# Editing an antibody Fv against an mRNA interferase

This site on an mRNA interferase confronts a binder with a largely polar surface. Lysines, glutamates and amide side chains crowd its loops, while a few nonpolar residues lie on neighboring strands and loops. Any polar group that a binder covers here must give up water and find a suitable partner. All structures and outcomes below are unverified predictions from a structural model.

Target sequence: MTRGDVYMLDFGIPAGSEPGMRRPVIIIQSDKKNLNSLNTKIVVPLTSNTVNAELKGNVFIPKNESQLPKNSVALVHQIIVVDKSRLEEKVGKVSKHILLQIEQEIDYVLKE

Starting Fv: VH: EVQLVESGGGLVQPGGSLRLSCAASGFFFGYFAMSWVRQAPGKGLEWVSVIEDDGSTNYADSVKGRFTISRHNSKNTLYLQMNSLRAEDTAVYYCARGNPQFDVWGQGTTVTVSS VL: DIVMTQSPSFLSASVGDRVTITCRASQGFEYSIAWYQQKPGKAPKLLIYALDTLESGVPSRFSGSGSGTEFTLTISSLQPEDFATYYCQQFSDDETVTFGQGTKLEIK

Structure prediction before any mutation:
Amino acid sequence: MTRGDVYMLDFGIPAGSEPGMRRPVIIIQSDKKNLNSLNTKIVVPLTSNTVNAELKGNVFIPKNESQLPKNSVALVHQIIVVDKSRLEEKVGKVSKHILLQIEQEIDYVLKE
Amino acid sequence: EVQLVESGGGLVQPGGSLRLSCAASGFFFGYFAMSWVRQAPGKGLEWVSVIEDDGSTNYADSVKGRFTISRHNSKNTLYLQMNSLRAEDTAVYYCARGNPQFDVWGQGTTVTVSS
Amino acid sequence: DIVMTQSPSFLSASVGDRVTITCRASQGFEYSIAWYQQKPGKAPKLLIYALDTLESGVPSRFSGSGSGTEFTLTISSLQPEDFATYYCQQFSDDETVTFGQGTKLEIK
């Protein structure tokens, strides 16, 4: 598992407005050895619903930049930590260009 | 291990038909777009067709109306039905995973269209 | 239709050399550029996609760059296993895929 990999994750039944069901997620955790050896991974969920792609806190991902079959939106405001055993199959990897946009959007979501 | 294995190539006369198969293993086949890419002897790569996970298809202009891509997700199998074959269809045909980039390839199957 | 033109068509180099292969597109779609390696008798292998993103397992001596309509694949220090034919590929807005004609890289 490396930064930018996309894995399938089963969120189960949604709690409130949190993501639910089975979705792809991007690993955004650093590949630094002390972080990569942890049993947890920090991830951002994806949706194929592109209606809100332009909203702040979201990053549009063209399919040519993700190796996924569809265009996607990264829901950066739904960043979460999961145990790596919950990550099922690798289904893609996002481009360096998209990772930089997600980093900028993390700043928007978390910085004042 | 992710694998793609093509079969069904052979020698066929102009105007004939041939059906290629591609057996996929080691991944969730029904999740991915699947493509055919061909290579004529001594020539470069040419994209032929794609079928998306939802069954929608696209074709290169050179094969539209003659070739039909299809998939059987419960059998993990991709197909290419080739009709009205021409000499210029002579090539190695590769099964490939993805659209628009092809991150997994089969070894190819050879189609020769000749009198 | 997009036309992809590679240069050079043929390149001779020695182990350890820095090699650059250029691909020009009739229209520029930077993050739709991919590069493939193909050895004789084998299927192509994806090296780089989305302009400059390395496929998993590809050595870091490979890099992609470019802007506008001109894109490059660079091998920083050529290894014996790098002698192959290289193809660029673009995905256009009409959802078609186009390959360059190839660059054959041979040992000097």

Numbering is sequential along each chain and follows no antibody scheme. Each design is compared with the parent, meaning the best design up to that point.

## Light-chain A50H

With light-chain A50H installed, the Fv is predicted to be a far inferior binder. In the parent, this CDR-L2 alanine rests against target E65. With histidine, the complex cannot be modelled reliably, so no new contacts can be assigned. A plausible inference is that a space suited to a methyl group cannot hold a larger polar side chain. The alanine stays.

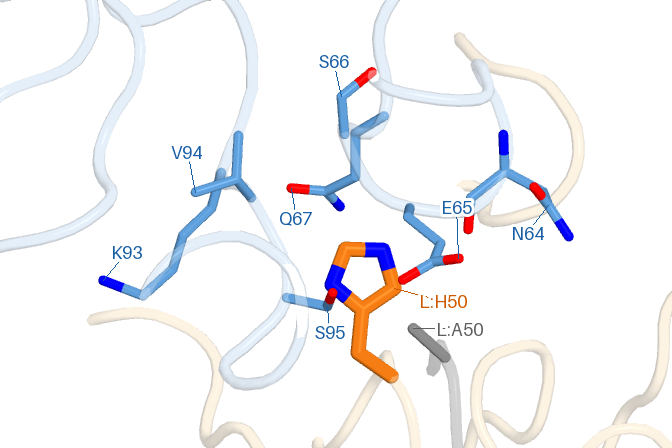
Light-chain A50H with target N64 to Q67 and K93 to S95, showing the old side chain in gray, the new one in orange and target residues in blue. Each close-up shows one of several predicted models, with close polar atoms joined by dashes; the description keeps to bonds found in a majority of the models.

## Light-chain Y31F

The predicted effect of light-chain Y31F on binding is neutral. This CDR-L1 tyrosine lies against target E65 and H97, and its backbone forms a hydrogen bond with target N64. Phenylalanine reproduces these interactions, which suggests that the hydroxyl contributes little. With nothing gained, the parent keeps tyrosine.

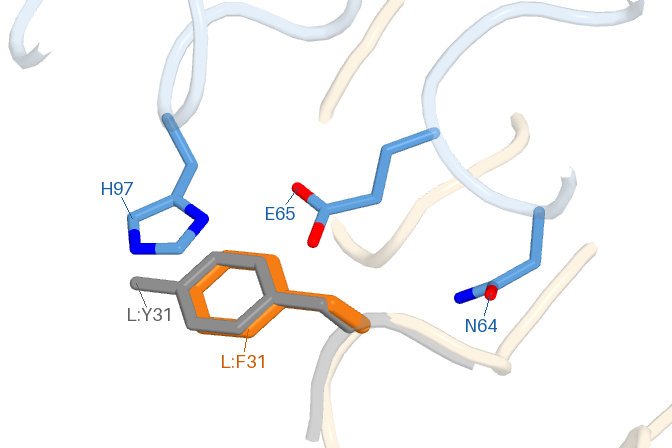
Light-chain Y31F with target N64, E65 and H97.

## Light-chain T53D

If the Fv takes on light-chain T53D, its engagement with the target will likely be preserved. The CDR-L2 threonine contacts target S95 and hydrogen-bonds to the backbone of target K96. Aspartate does the same, and also lies against K96 and forms a salt bridge with it. The backbone of light-chain D52 gains a hydrogen bond to that lysine.

Elsewhere, light-chain Y49 loses its packing against target K93, and light-chain S56 loses its hydrogen bond to target K90. Gains and losses may cancel, and the edit is not adopted.

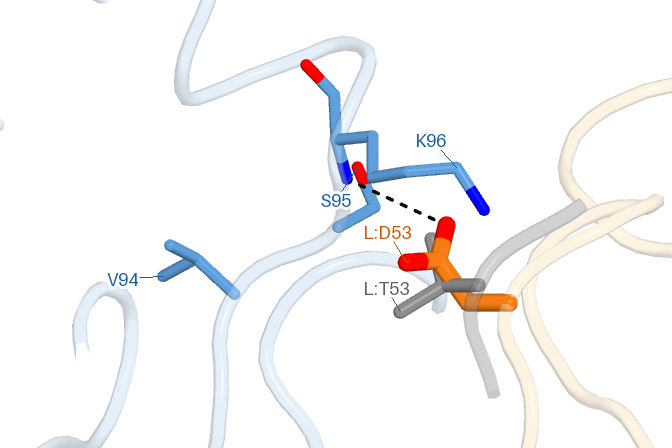
Light-chain T53D with target V94, S95 and K96.

## Light-chain Y49S

Predicted binding after light-chain Y49S is sharply reduced. This framework tyrosine, just ahead of CDR-L2, lies against target Q67 and K93 and hydrogen-bonds to the K93 backbone. The serine variant yields no dependable bound arrangement. Serine still has a hydroxyl, but it probably lacks both the reach and the broad surface that the ring supplies. Tyrosine is retained.

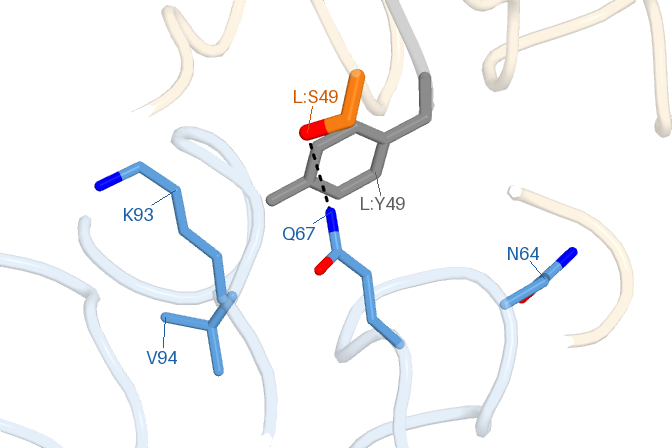
Light-chain Y49S with target N64, Q67, K93 and V94.

## Heavy-chain D53N

Heavy-chain D53N is computed to be neutral for binding. The CDR-H2 aspartate forms a salt bridge with target K70, whereas the similarly shaped but uncharged asparagine settles against target P69. Salt bridges near solvent often repay little more than the cost of stripping water from their charges, which may explain the even exchange. The parent is unchanged.

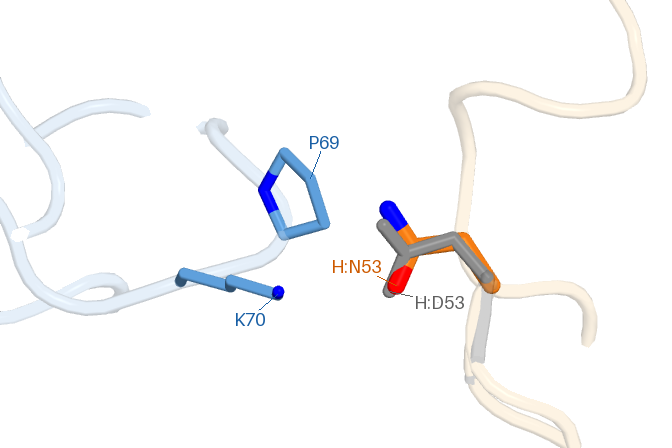
Heavy-chain D53N with target P69 and K70.

## Light-chain Y49D

With light-chain Y49D installed, the Fv is expected to prove a much poorer binder. The tyrosine's contacts with target Q67 and K93 give way to a complex too uncertain to interpret. An acid might seem a natural partner for a lysine, but the parent's hydrogen bond is to the backbone of K93. Like serine, aspartate is probably too short and too small to replace the ring, and it is discarded.

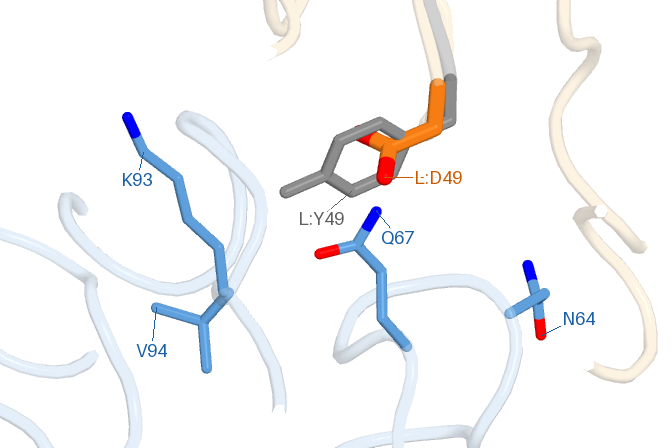
Light-chain Y49D, laid onto the parent's pose, with target N64, Q67, K93 and V94.

## Heavy-chain E52K

The modelled effect of heavy-chain E52K is neutral. The CDR-H2 glutamate forms a salt bridge with target K63, and the edit puts a positive charge near that lysine instead. Meanwhile, heavy-chain N99 gains a hydrogen bond to K63. This new bond, together with the freedom of lysine side chains to flex, may offset the expected repulsion. The glutamate stays, although its charge appears dispensable.

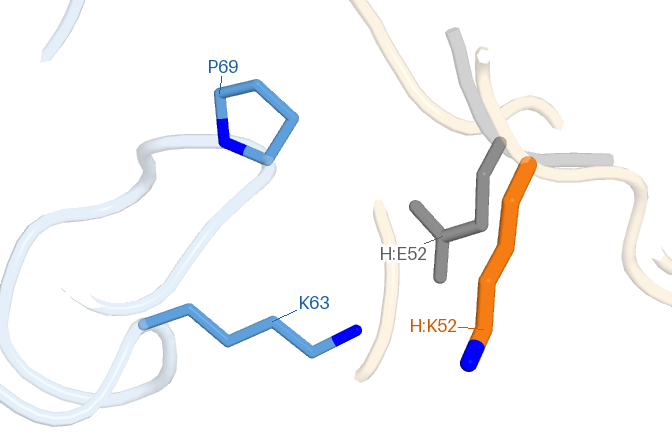
Heavy-chain E52K with target K63 and P69.

## Light-chain T96Y

If the Fv takes on light-chain T96Y, its engagement with the target will likely be enhanced. Neither threonine nor tyrosine at this CDR-L3 position makes a persistent target contact, and light-chain Y49 loses its packing against target K93. The contacts therefore do not explain the gain. The larger ring could support the Fv's own loops, but that is conjecture. This design becomes the parent.

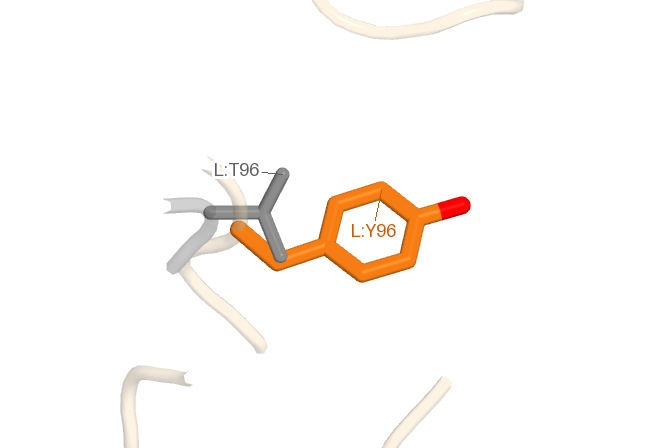
Light-chain T96Y, with no target residue close enough to be drawn.

## Light-chain S32M

Binding after light-chain S32M is predicted to fall steeply. The CDR-L1 serine only grazes target N64, and with methionine no credible binding mode emerges. A faint contact need not mean spare room. Target N64 is already engaged by light-chain Y31 and by CDR-H3, and a long nonpolar side chain may crowd that arrangement. Serine is kept.

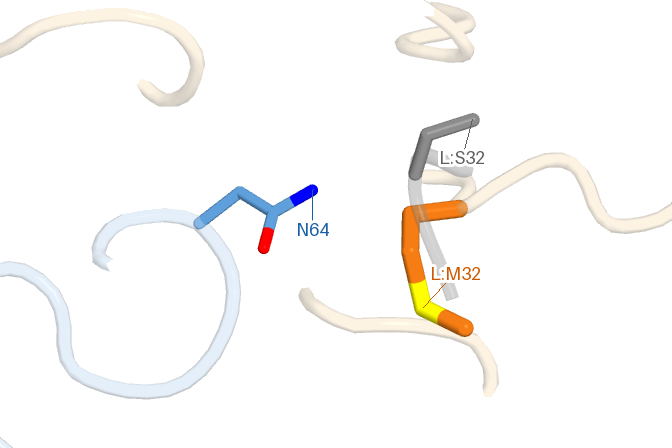
Light-chain S32M with target N64.

## Light-chain Y31T

Light-chain Y31T is expected to be strongly unfavorable for binding. Threonine holds no lasting contact with the target, so the packing against target E65 and H97 disappears, along with the backbone hydrogen bond to target N64. Since phenylalanine is tolerated, the likely requirement is a broad ring, which may also hold the backbone in place for that bond. The edit is dropped.

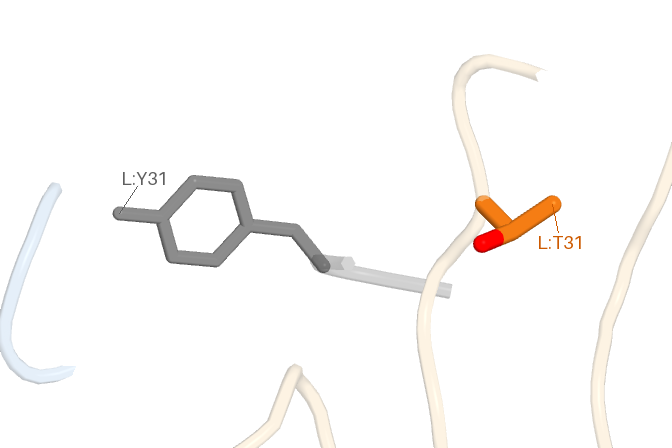
Light-chain Y31T, with the parent laid onto the new pose and no target residue close enough to be drawn.

## Heavy-chain P100M

With heavy-chain P100M installed, the Fv is modelled as a far weaker binder. The CDR-H3 proline sits against target K63 and N64, while the methionine variant cannot be placed on the target with confidence. Proline is compact and restricts its own backbone. Replacing it may add unwanted bulk or loosen the loop that presents heavy-chain Q101 to the backbone of target N64. Proline remains in the parent.

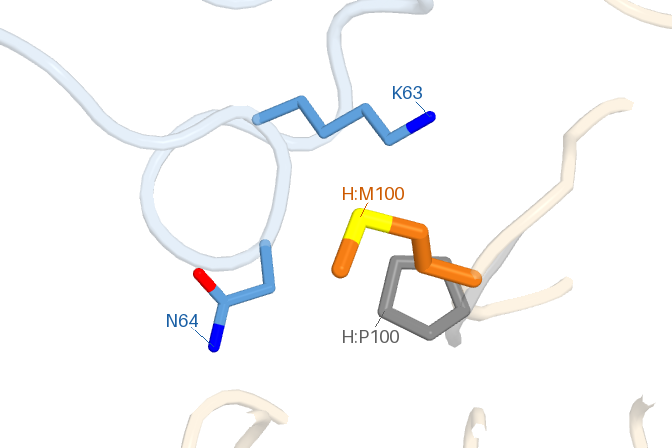
Heavy-chain P100M with target K63 and N64.

## Heavy-chain F28T

The predicted effect of heavy-chain F28T is favorable for binding. The CDR-H1 phenylalanine merely brushes target R22 and E89, charged residues to which its ring offers no conventional hydrogen bond. Threonine hydrogen-bonds to E89 through both its side chain and its backbone. The gain probably comes from exchanging a poorly used nonpolar group for a small donor that suits the carboxylate. The edit joins light-chain T96Y in the new parent.

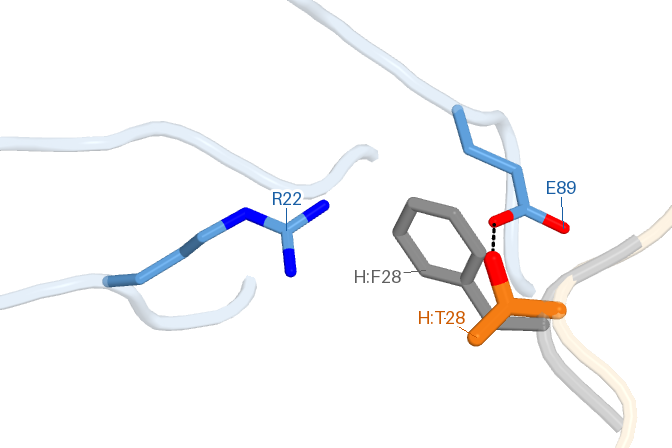
Heavy-chain F28T with target R22 and E89.

## Heavy-chain Y31F

If the Fv takes on heavy-chain Y31F, its engagement with the target will likely hold steady. In the current parent, this CDR-H1 tyrosine covers a nonpolar patch formed by target M8, P69 and V91. Phenylalanine keeps these contacts and also reaches target L68. Either ring seems adequate for the patch, with no need for the hydroxyl. The parent keeps tyrosine.

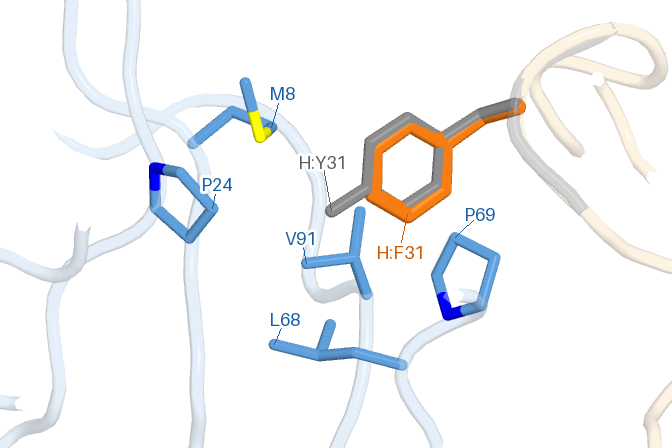
Heavy-chain Y31F with target M8, P24, L68, P69 and V91.

## Heavy-chain D103N

Computed binding after heavy-chain D103N is improved. Aspartate and asparagine at this CDR-H3 position both make only glancing contact with target Q67, so no new interaction accounts for the result. A neutral amide may be cheaper than a carboxylate to shield from water, or it may alter the base of the loop. The edit is carried forward with light-chain T96Y and heavy-chain F28T.

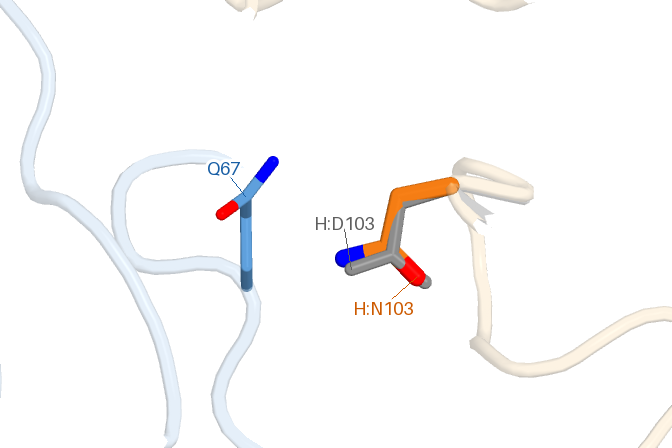
Heavy-chain D103N with target Q67.

## Light-chain A50N

Light-chain A50N is predicted to be highly unfavorable for binding. Alanine fits against target E65, and asparagine leaves the bound arrangement unresolved, even though an amide could in principle donate a hydrogen bond to glutamate. Histidine and asparagine are both larger and more polar than alanine. Crowding is the simplest explanation, although a cost of burying polar atoms would also fit. Alanine is retained.

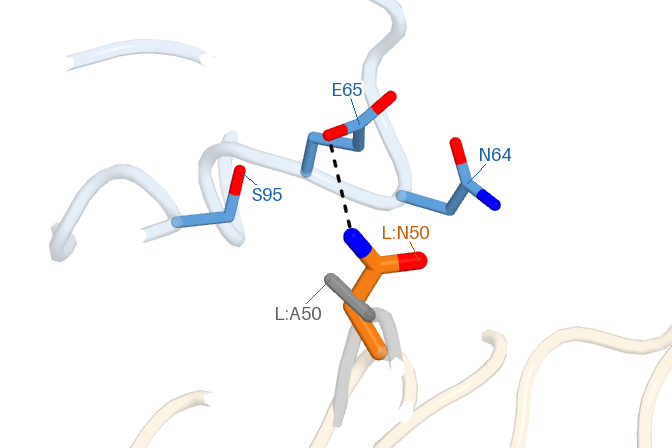
Light-chain A50N with target N64, E65 and S95.

## Heavy-chain Y31G

With heavy-chain Y31G installed, the Fv is expected to be a greatly inferior binder. Glycine removes the side chain that covers target M8, P69 and V91, and no trustworthy complex results. Given the tolerance for phenylalanine, the loss of nonpolar packing is the probable cause, perhaps compounded by a more flexible backbone. The edit is not kept.

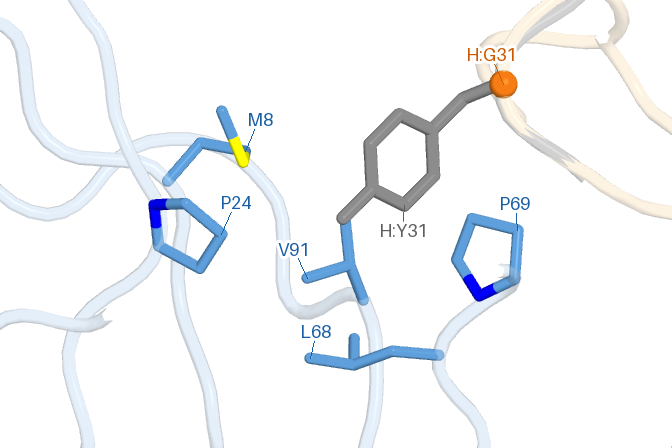
Heavy-chain Y31G, laid onto the parent's pose, with target M8, P24, L68, P69 and V91.

## Light-chain Y49N

The predicted effect of light-chain Y49N is unfavorable for binding. The parent's tyrosine lies against target Q67 and hydrogen-bonds to the backbone of target K93, whereas asparagine only skims target N64 and Q67. Heavy-chain N103 gains a hydrogen bond to Q67, but other interactions lapse. Heavy-chain P100 leaves target K63, light-chain A50 leaves target E65, and light-chain Y31 loses its backbone bond to target N64.

These scattered losses suggest that the ring helps to seat the whole Fv. The penalty is milder than with serine or aspartate, though those edits are made on a different parent. Tyrosine stays.

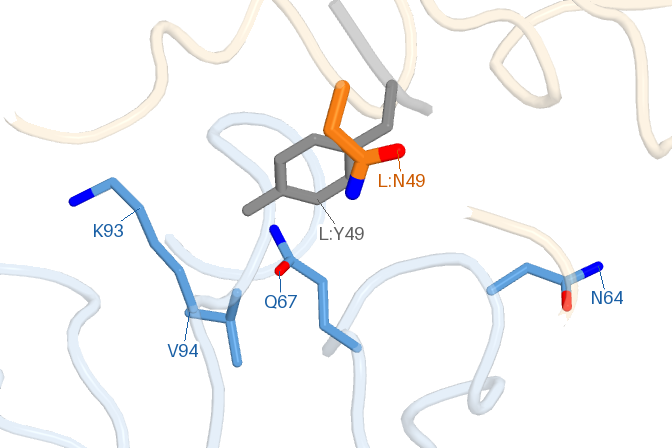
Light-chain Y49N with target N64, Q67, K93 and V94.

## The best design

The best design combines light-chain T96Y with heavy-chain F28T and D103N. It is predicted to bind far better than the starting Fv, and its interface is modelled with confidence.

Final Fv: VH: EVQLVESGGGLVQPGGSLRLSCAASGFTFGYFAMSWVRQAPGKGLEWVSVIEDDGSTNYADSVKGRFTISRHNSKNTLYLQMNSLRAEDTAVYYCARGNPQFNVWGQGTTVTVSS VL: DIVMTQSPSFLSASVGDRVTITCRASQGFEYSIAWYQQKPGKAPKLLIYALDTLESGVPSRFSGSGSGTEFTLTISSLQPEDFATYYCQQFSDDEYVTFGQGTKLEIK

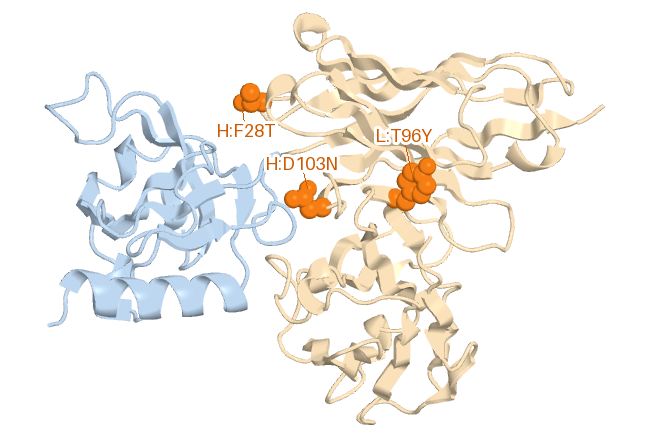
The final complex, with the target in pale blue, the Fv in pale orange and the side chains that differ from the start as orange spheres.

## What the target wants from a binder

The predictions favor aromatic side chains at the positions that appear to carry the interface. Heavy-chain position 31 covers the nonpolar patch at target M8, P69 and V91, and light-chain position 31 lies against target E65 and H97. Each accepts tyrosine or phenylalanine. At light-chain position 49, tyrosine spans target Q67 and the K93 backbone, and none of the shorter polar replacements matches it.

Around target K63, N64 and E65, the predictions favor the compact light-chain S32, light-chain A50 and heavy-chain P100. Beside target E89, they favor a small hydrogen-bond donor such as heavy-chain T28. Heavy-chain N103 and light-chain Y96 are also preferred, for reasons that target contacts do not reveal.

Charge pairing appears less decisive, since adding a salt bridge to target K96 or removing one to K63 or K70 leaves predicted binding about the same. The edits to avoid are those that replace the interface rings with small residues or add bulk beside the target's K63 to E65 loop.